# Editing a nanobody against BolA

The target is cell division protein BolA from Gammaproteobacteria.

Target sequence: METNQVETLLKDALSLDEIIVKANGSHYEVIAVGTCFDGLRRLKREQLIYGPLMDTIKDGTIHAVSIRAFTPDEWQKERKFILPQ

Starting nanobody, numbered sequentially rather than by an antibody scheme: QVQLQESGGGLVQAGGSLRLTCALSERTSGLINLGWFRQPPGKEREFVASLNPLLDITHYTDSVKGRFTISRDNAENTLYLQMNSLKTEDTAVYYCAAGHSYVRDDAELYDYWGQGTQVTVSS

A model of the two together, with the target as the first chain:
């Protein structure tokens, strides 16, 4: 599954300011930034991201998903530690 | 810190049953992926089964489908592996594992591991 297809699924389902998807085979890393995460604990944020991906997880297209979900304020603080410089 | 402790291993005749238990520490409420792996004698560790309680998804390696069942007791923070119709090739050290992300079967992506419990199936 192409990374832009994953990005489209998440953008269509969530109001995101930014999304970064990387893939290595069937293993995906998702960084999502949006106000939709404000006030939510990590587990609830992950539930929002897993929801749109559920069919592709269940059919075996996605074997692993690493999720990092930030509010815009959190992302401003963490961006430099996560992205390539 | 997450700590995992397996128990319930032992010697059993082929065709028999055994239930493995993995006790998880009180701080495992945020864990979203649980699994069982095994290491047969002289072989690499291999995937057996996984459970994602958040997504309500289970996976089994083909050789154990229909014979093994992974389950969880939320109240006791405990993971189980029910092993029925055991075969000699099921002989291995069994490990429970846990992680913070969805992982189907890749051992390198599980964050926490138990010490292992020996299962020996005699013919």
């Amino acid at each position: 599954m192409e990374t832009n297809q994953v990005e489209t699924l998440l953008k269509d389902a969530l109001s995101l300011d930014e999304i970064i998807v990387k893939a290595n085979g069937s293993h995906y890393e998702v960084i999502a930034v949006g106000t939709c995460f404000d006030g939510l604990r990590r587990l609830k944020r992950e539930q929002l991201i897993y929801g749109p991906l559920m069919d592709t997880i269940k059919d075996g297209t996605i074997h692993a998903v690493s999720i990092r979900a930030f509010t815009p304020d959190e992302w401003q603080k963490e961006r430099k530690f996560i992205l390539p410089q | 810190q997450v700590q995992l402790q397996e128990s319930g291993g032992g010697l059993v005749q082929a065709g028999g049953s055994l239930r493995l238990t993995c006790a998880l520490s009180e701080r495992t409420s945020g864990l979203i992926n649980l699994g069982w792996f095994r290491q047969p004698p002289g072989k690499e560790r291999e995937f057996v089964a996984s459970l994602n309680p958040l997504l309500d998804i289970t996976h089994y390696t083909d050789s154990v489908k229909g014979r093994f069942t992974i389950s969880r007791d939320n109240a006791e923070n405990t993971l189980y592996l029910q092993m029925n119709s055991l075969k000699t090739e099921d002989t291995a050290v069994y490990y429970c594992a846990a992680g913070h992300s969805y992982v189907r079967d890749d051992a390198e992506l599980y964050d926490y591991w138990g010490q292992g419990t020996q299962v020996t199936v005699s013919s």

All structures here are generated by a model, and the effects on binding are predicted from them rather than measured.

## L109->F

L109->F, in the binder's CDR3, is predicted to weaken binding. The leucine rests against H27, on a strand of the target, while the mutant has no reliable bound arrangement to inspect. Phenylalanine is also hydrophobic, but its larger, rigid ring may be harder to fit beside the histidine. The starting sequence remains the working design.

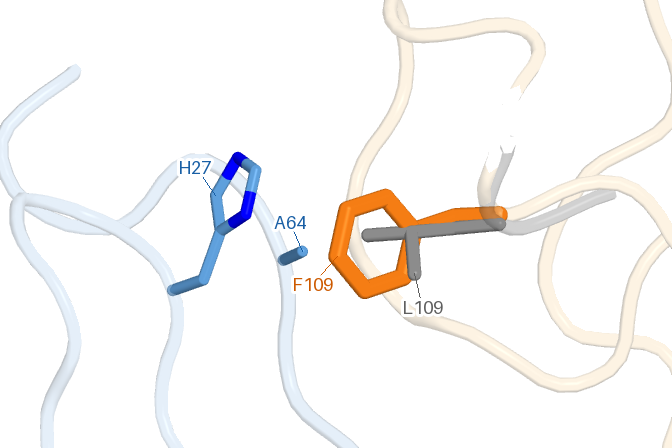
L109->F overlaid on the earlier pose near target H27 and A64, with the old side chain gray, the new one orange and target residues blue. In every panel, a dashed line is a polar contact in that particular model; the text goes by what most predictions agree on, which may be fewer bonds.

## L55->E

With L55->E in CDR2, predicted binding is greatly reduced. L55 lies against Y50, M54 and I57, a largely nonpolar patch on a target helix. The model cannot place the mutant convincingly, probably because a carboxylate would give up water there with little in return. Leucine stays.

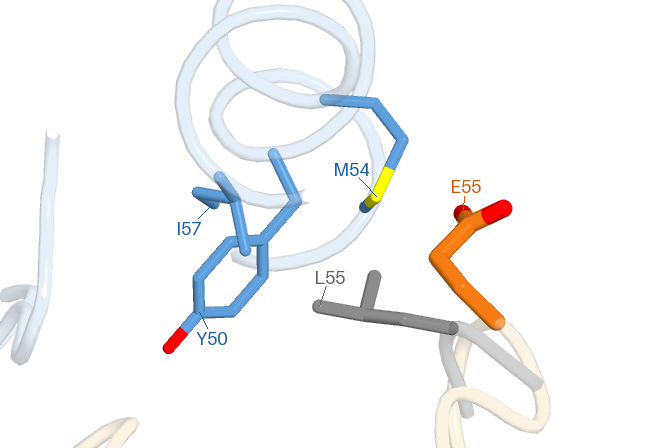
L55->E with target Y50, M54 and I57.

## R104->G

R104->G is predicted to weaken binding sharply. This CDR3 arginine pairs its backbone with that of target H63, while its side chain lies against the histidine and hydrogen bonds to it. No dependable pose emerges for the mutant. Glycine could still make the backbone bond, so the likelier costs are the missing side chain and a floppier loop. The edit is dropped.

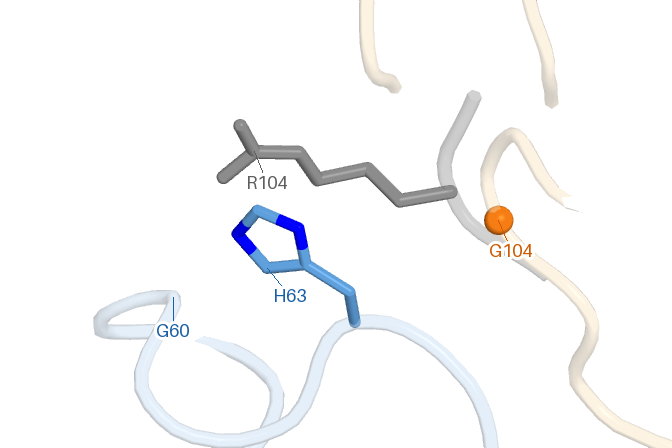
R104->G beside target G60 and H63.

## V103->I

Predicted binding falls steeply with V103->I, also in CDR3. The valine only grazes target H63 and A64, and the mutant's placement is uncertain, so the contacts do not explain such a large effect. One possibility is that the extra carbon disturbs the neighboring binder residues Y102 and R104, whose backbones both bond to the target. Valine is kept.

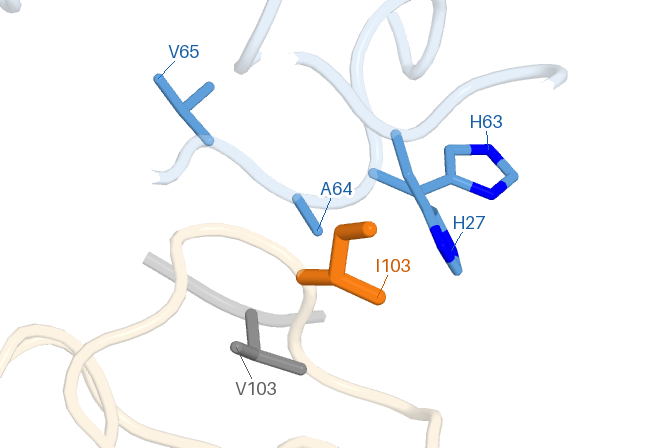
V103->I laid onto the earlier pose, with target H27, H63, A64 and V65.

## R104->P

For R104->P, predicted binding is much reduced. The arginine's backbone and side chain both engage target H63, whereas the proline mutant yields no trustworthy complex. Proline has no backbone NH to donate, restricts the chain's shape and cannot reach far along the histidine. Any of these could spoil the pairing, and the edit is not retained.

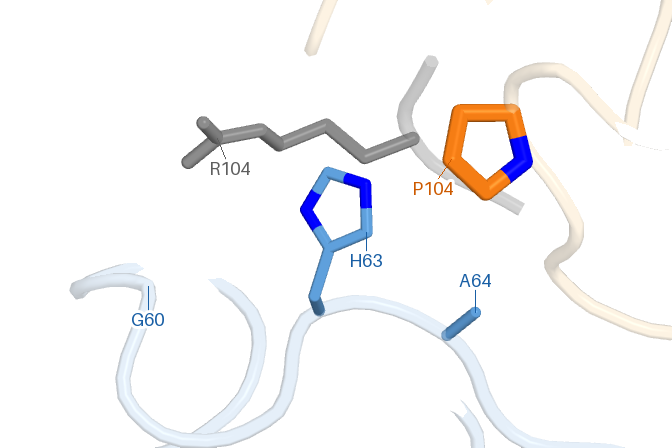
R104->P near target G60, H63 and A64.

## Y102->S

Y102->S is predicted to weaken binding considerably. Binder Y102 bridges the target's helix and strand, touching Y50 and I57 on one side and H63 and A64 on the other. Its backbone also hydrogen bonds to target Y50 and to the backbone of V65.

The mutant does not settle into a clear pose. Serine keeps a hydroxyl but has neither the ring nor the reach, so it probably leaves this space unfilled. Tyrosine stays.

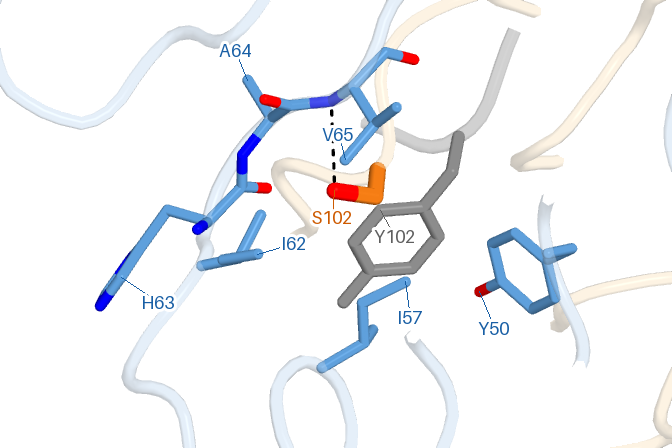
Y102->S among target Y50, I57, I62, H63, A64 and V65.

## L54->H

Predicted binding is far weaker after L54->H. This CDR2 leucine sits along the target helix against L43, Q47 and Y50, and with histidine the bound geometry becomes uncertain. A flat, polar imidazole is plausibly a poor substitute for an aliphatic side chain lying against a leucine and a tyrosine ring. The working design is unchanged.

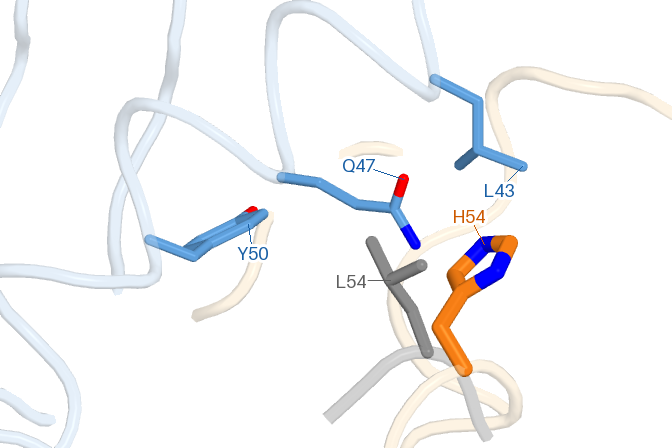
L54->H superimposed on the earlier pose, with target L43, Q47 and Y50.

## L55->R + Y102->G

Together, L55->R + Y102->G are predicted to weaken binding severely. Both original residues touch target Y50 and I57, and the model finds no convincing way to seat the mutant. Arginine brings charge to a nonpolar patch, while glycine removes the bridging ring altogether. The earlier single edits suggest that either could hurt, but their shares cannot be separated. Neither is kept.

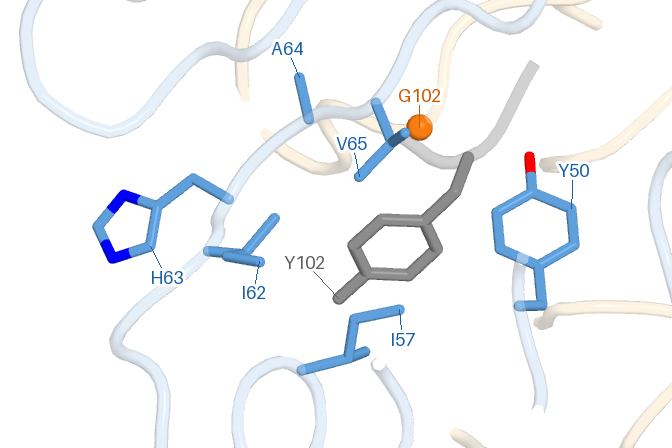
Y102->G laid onto the earlier pose, with target Y50, I57, I62, H63, A64 and V65.

## H100->R + R104->K

With H100->R + R104->K, both in CDR3, predicted binding is improved. K104 preserves the backbone pairing with target H63 and still lies against it, although the arginine's side-chain hydrogen bond is gone. Set beside the glycine and proline mutants, this suggests that a long side chain on an ordinary backbone matters more than that particular bond.

Binder H100 rested against target R42, and R100 now puts a positive charge close to it, which would normally be unfavorable. The contacts therefore do not account for the gain, and neither edit can be credited alone. Both enter the working design.

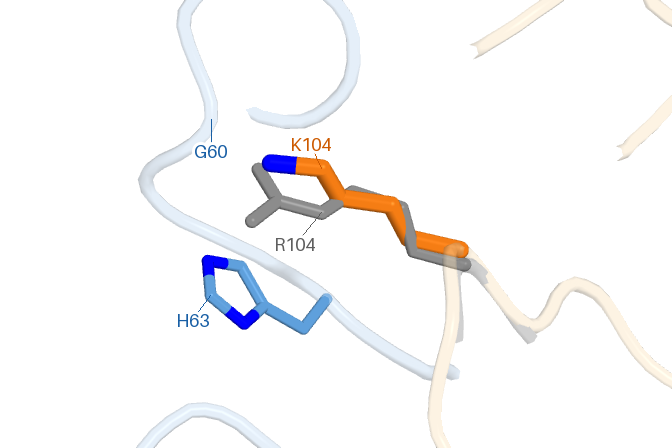
R104->K beside target G60 and H63.

## Y102->V

Y102->V is predicted to weaken binding drastically relative to the new working design. The tyrosine spans target Y50, I57, H63 and A64, and without it the model again offers no reliable complex. Valine is hydrophobic and suits extended backbones, but it is short. Along with the serine result, this points to a need for the ring's size and reach. Y102 is retained.

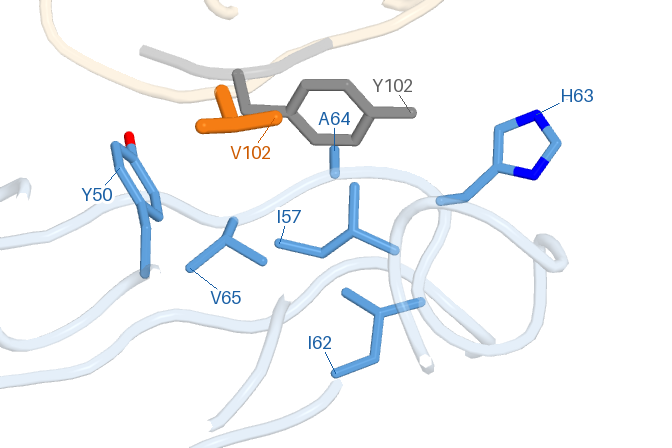
Y102->V among target Y50, I57, I62, H63, A64 and V65.

## N52->F

N52->F, in CDR2, is predicted to strengthen binding. The asparagine has no consistent contact with the target, whereas phenylalanine reaches target Y50 and I57. It likely helps by covering more of the nonpolar patch that binder L55 and Y102 already use.

Nearby contacts shift too. Binder H59 gains a hydrogen bond to the backbone of target I57 and leans on K58, while binder L54 loses touch with target Q47. F52 is carried forward.

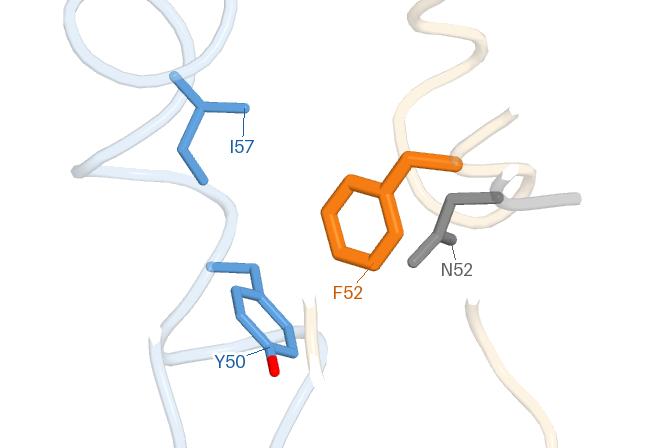
N52->F with target Y50 and I57.

## N33->T

Predicted binding is improved by N33->T in CDR1. Neither asparagine nor threonine makes a lasting contact with the target, but binder Y102 now also rests against target V65. The effect appears indirect: threonine's preference for extended backbones may help support the binding loops, though the contacts do not establish this. T33 joins the working design.

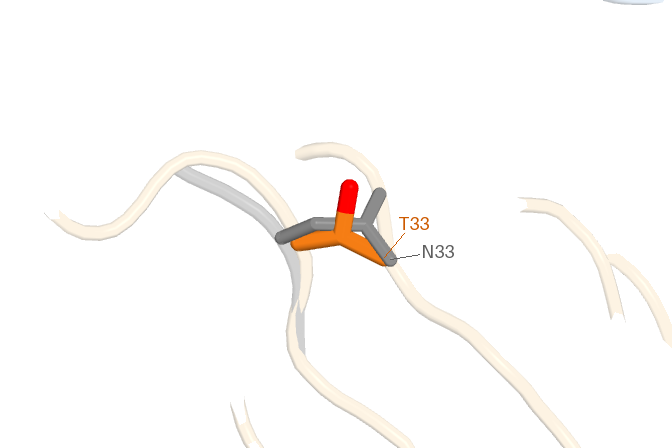
N33->T, with no target residue close enough to be drawn.

## S29->R

S29->R leaves predicted binding essentially unchanged. This CDR1 serine just brushes target L43, and the arginine finds no steady partner. The position probably lies at the rim, where a long charged side chain can stay in water at little cost or benefit. The working design keeps serine.

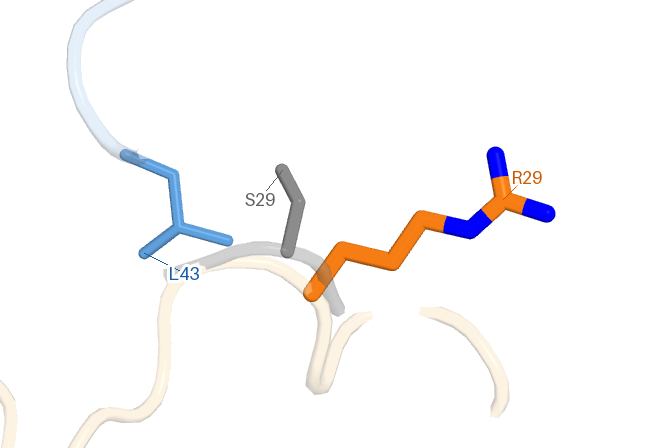
S29->R near target L43.

## S101->G + V103->E

The pair S101->G + V103->E is predicted to weaken binding markedly. Binder S101 sits against target S66, V103 skims target H63 and A64, and the mutant cannot be positioned with confidence. The edits flank Y102, so added flexibility on one side and a charge on the other could unsettle its backbone pairing. Which matters more is unresolved, and both are discarded.

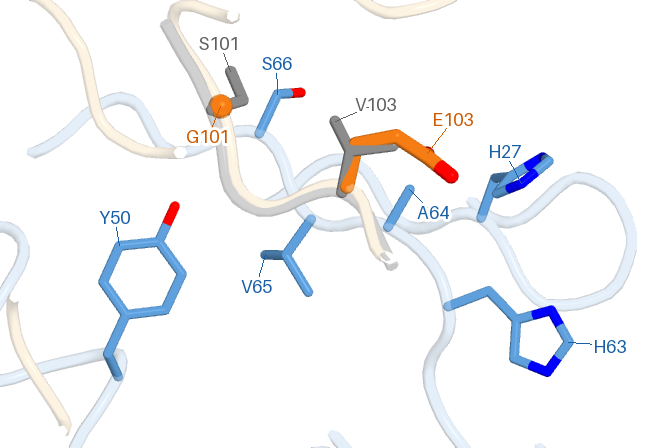
S101->G + V103->E with target H27, Y50, H63, A64, V65 and S66.

## P53->W

With P53->W in CDR2, predicted binding is improved. Neither proline nor tryptophan holds a contact with the target, and the changes appear in CDR3 instead. Binder Y102 now touches target I62 and hydrogen bonds to its backbone, and binder D105 gains a hydrogen bond to target H63.

Removing proline's constraint or adding a large ring may shift how the loops sit, but the contacts do not show how. W53 is adopted.

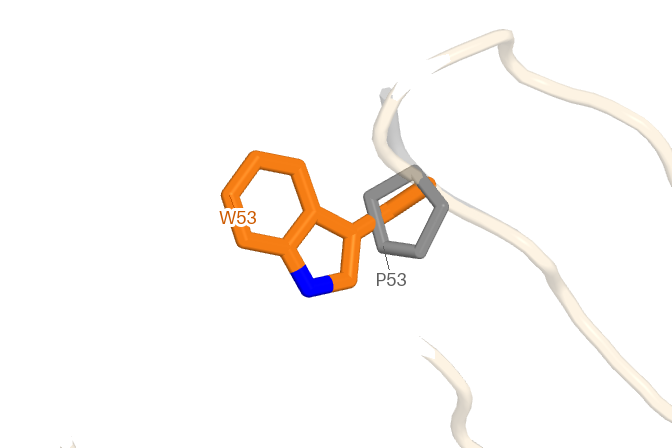
P53->W, with no target residue near enough to be shown.

## V103->S

V103->S is predicted to weaken binding. Like valine, serine makes only glancing contact with target H63 and A64. Elsewhere, binder L109 picks up target A64, while binder S101 loses its contact with target S66.

Since isoleucine also fares poorly, valine may offer the particular size and shape that hold this stretch of CDR3 in place. The edit is not kept.

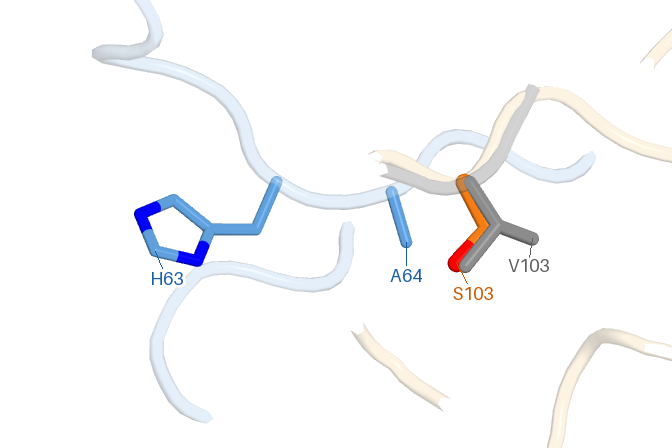
V103->S beside target H63 and A64.

## The final design

The best design overall carries N33->T + N52->F + P53->W + H100->R + R104->K. Its predicted binding is greatly improved over the start, and its interface is modelled with confidence.

Final sequence: QVQLQESGGGLVQAGGSLRLTCALSERTSGLITLGWFRQPPGKEREFVASLFWLLDITHYTDSVKGRFTISRDNAENTLYLQMNSLKTEDTAVYYCAAGRSYVKDDAELYDYWGQGTQVTVSS

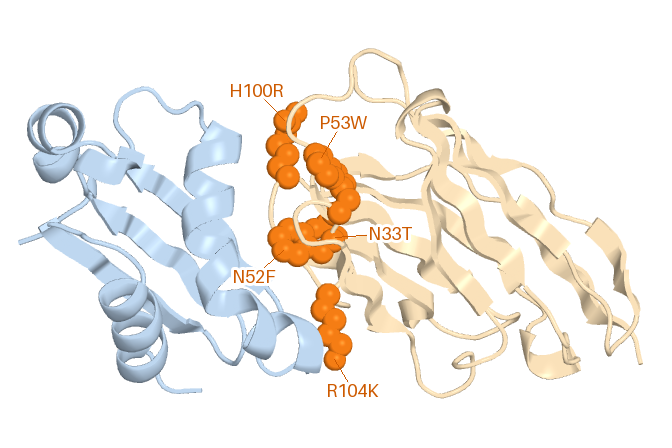
The whole final complex, with the target pale blue, the binder pale orange and side chains that differ from the start as orange spheres.

## What BolA wants from a binder

The predictions favor nonpolar cover for the target helix around Y50, M54 and I57. Binder I32, F52, L54 and L55 all meet Y50, with F52 extending to target I57 and L55 to M54. Binder I57 and H59 add contacts at the helix's end.

They also favor a CDR3 that pairs backbones with target H63 and V65. Tyrosine at binder 102 is central, bridging helix and strand and bonding to the backbone of target I62. Valine is preferred at 103, and a long side chain, lysine or arginine, suits 104. Around these, binder S101 meets target S66, D105 bonds to H63, and D106 and L109 engage H27.

Away from direct contact, the predictions favor threonine at binder 33 and tryptophan at 53. R100 gains a backbone hydrogen bond to target R42 in the final model, but it is tested only alongside K104 and is no argument for placing like charges together.

In these models, the binder changes to avoid are small residues at 102, glycine or proline at 104, histidine at 54, charge at 55, phenylalanine at 109, and even conservative replacement of V103.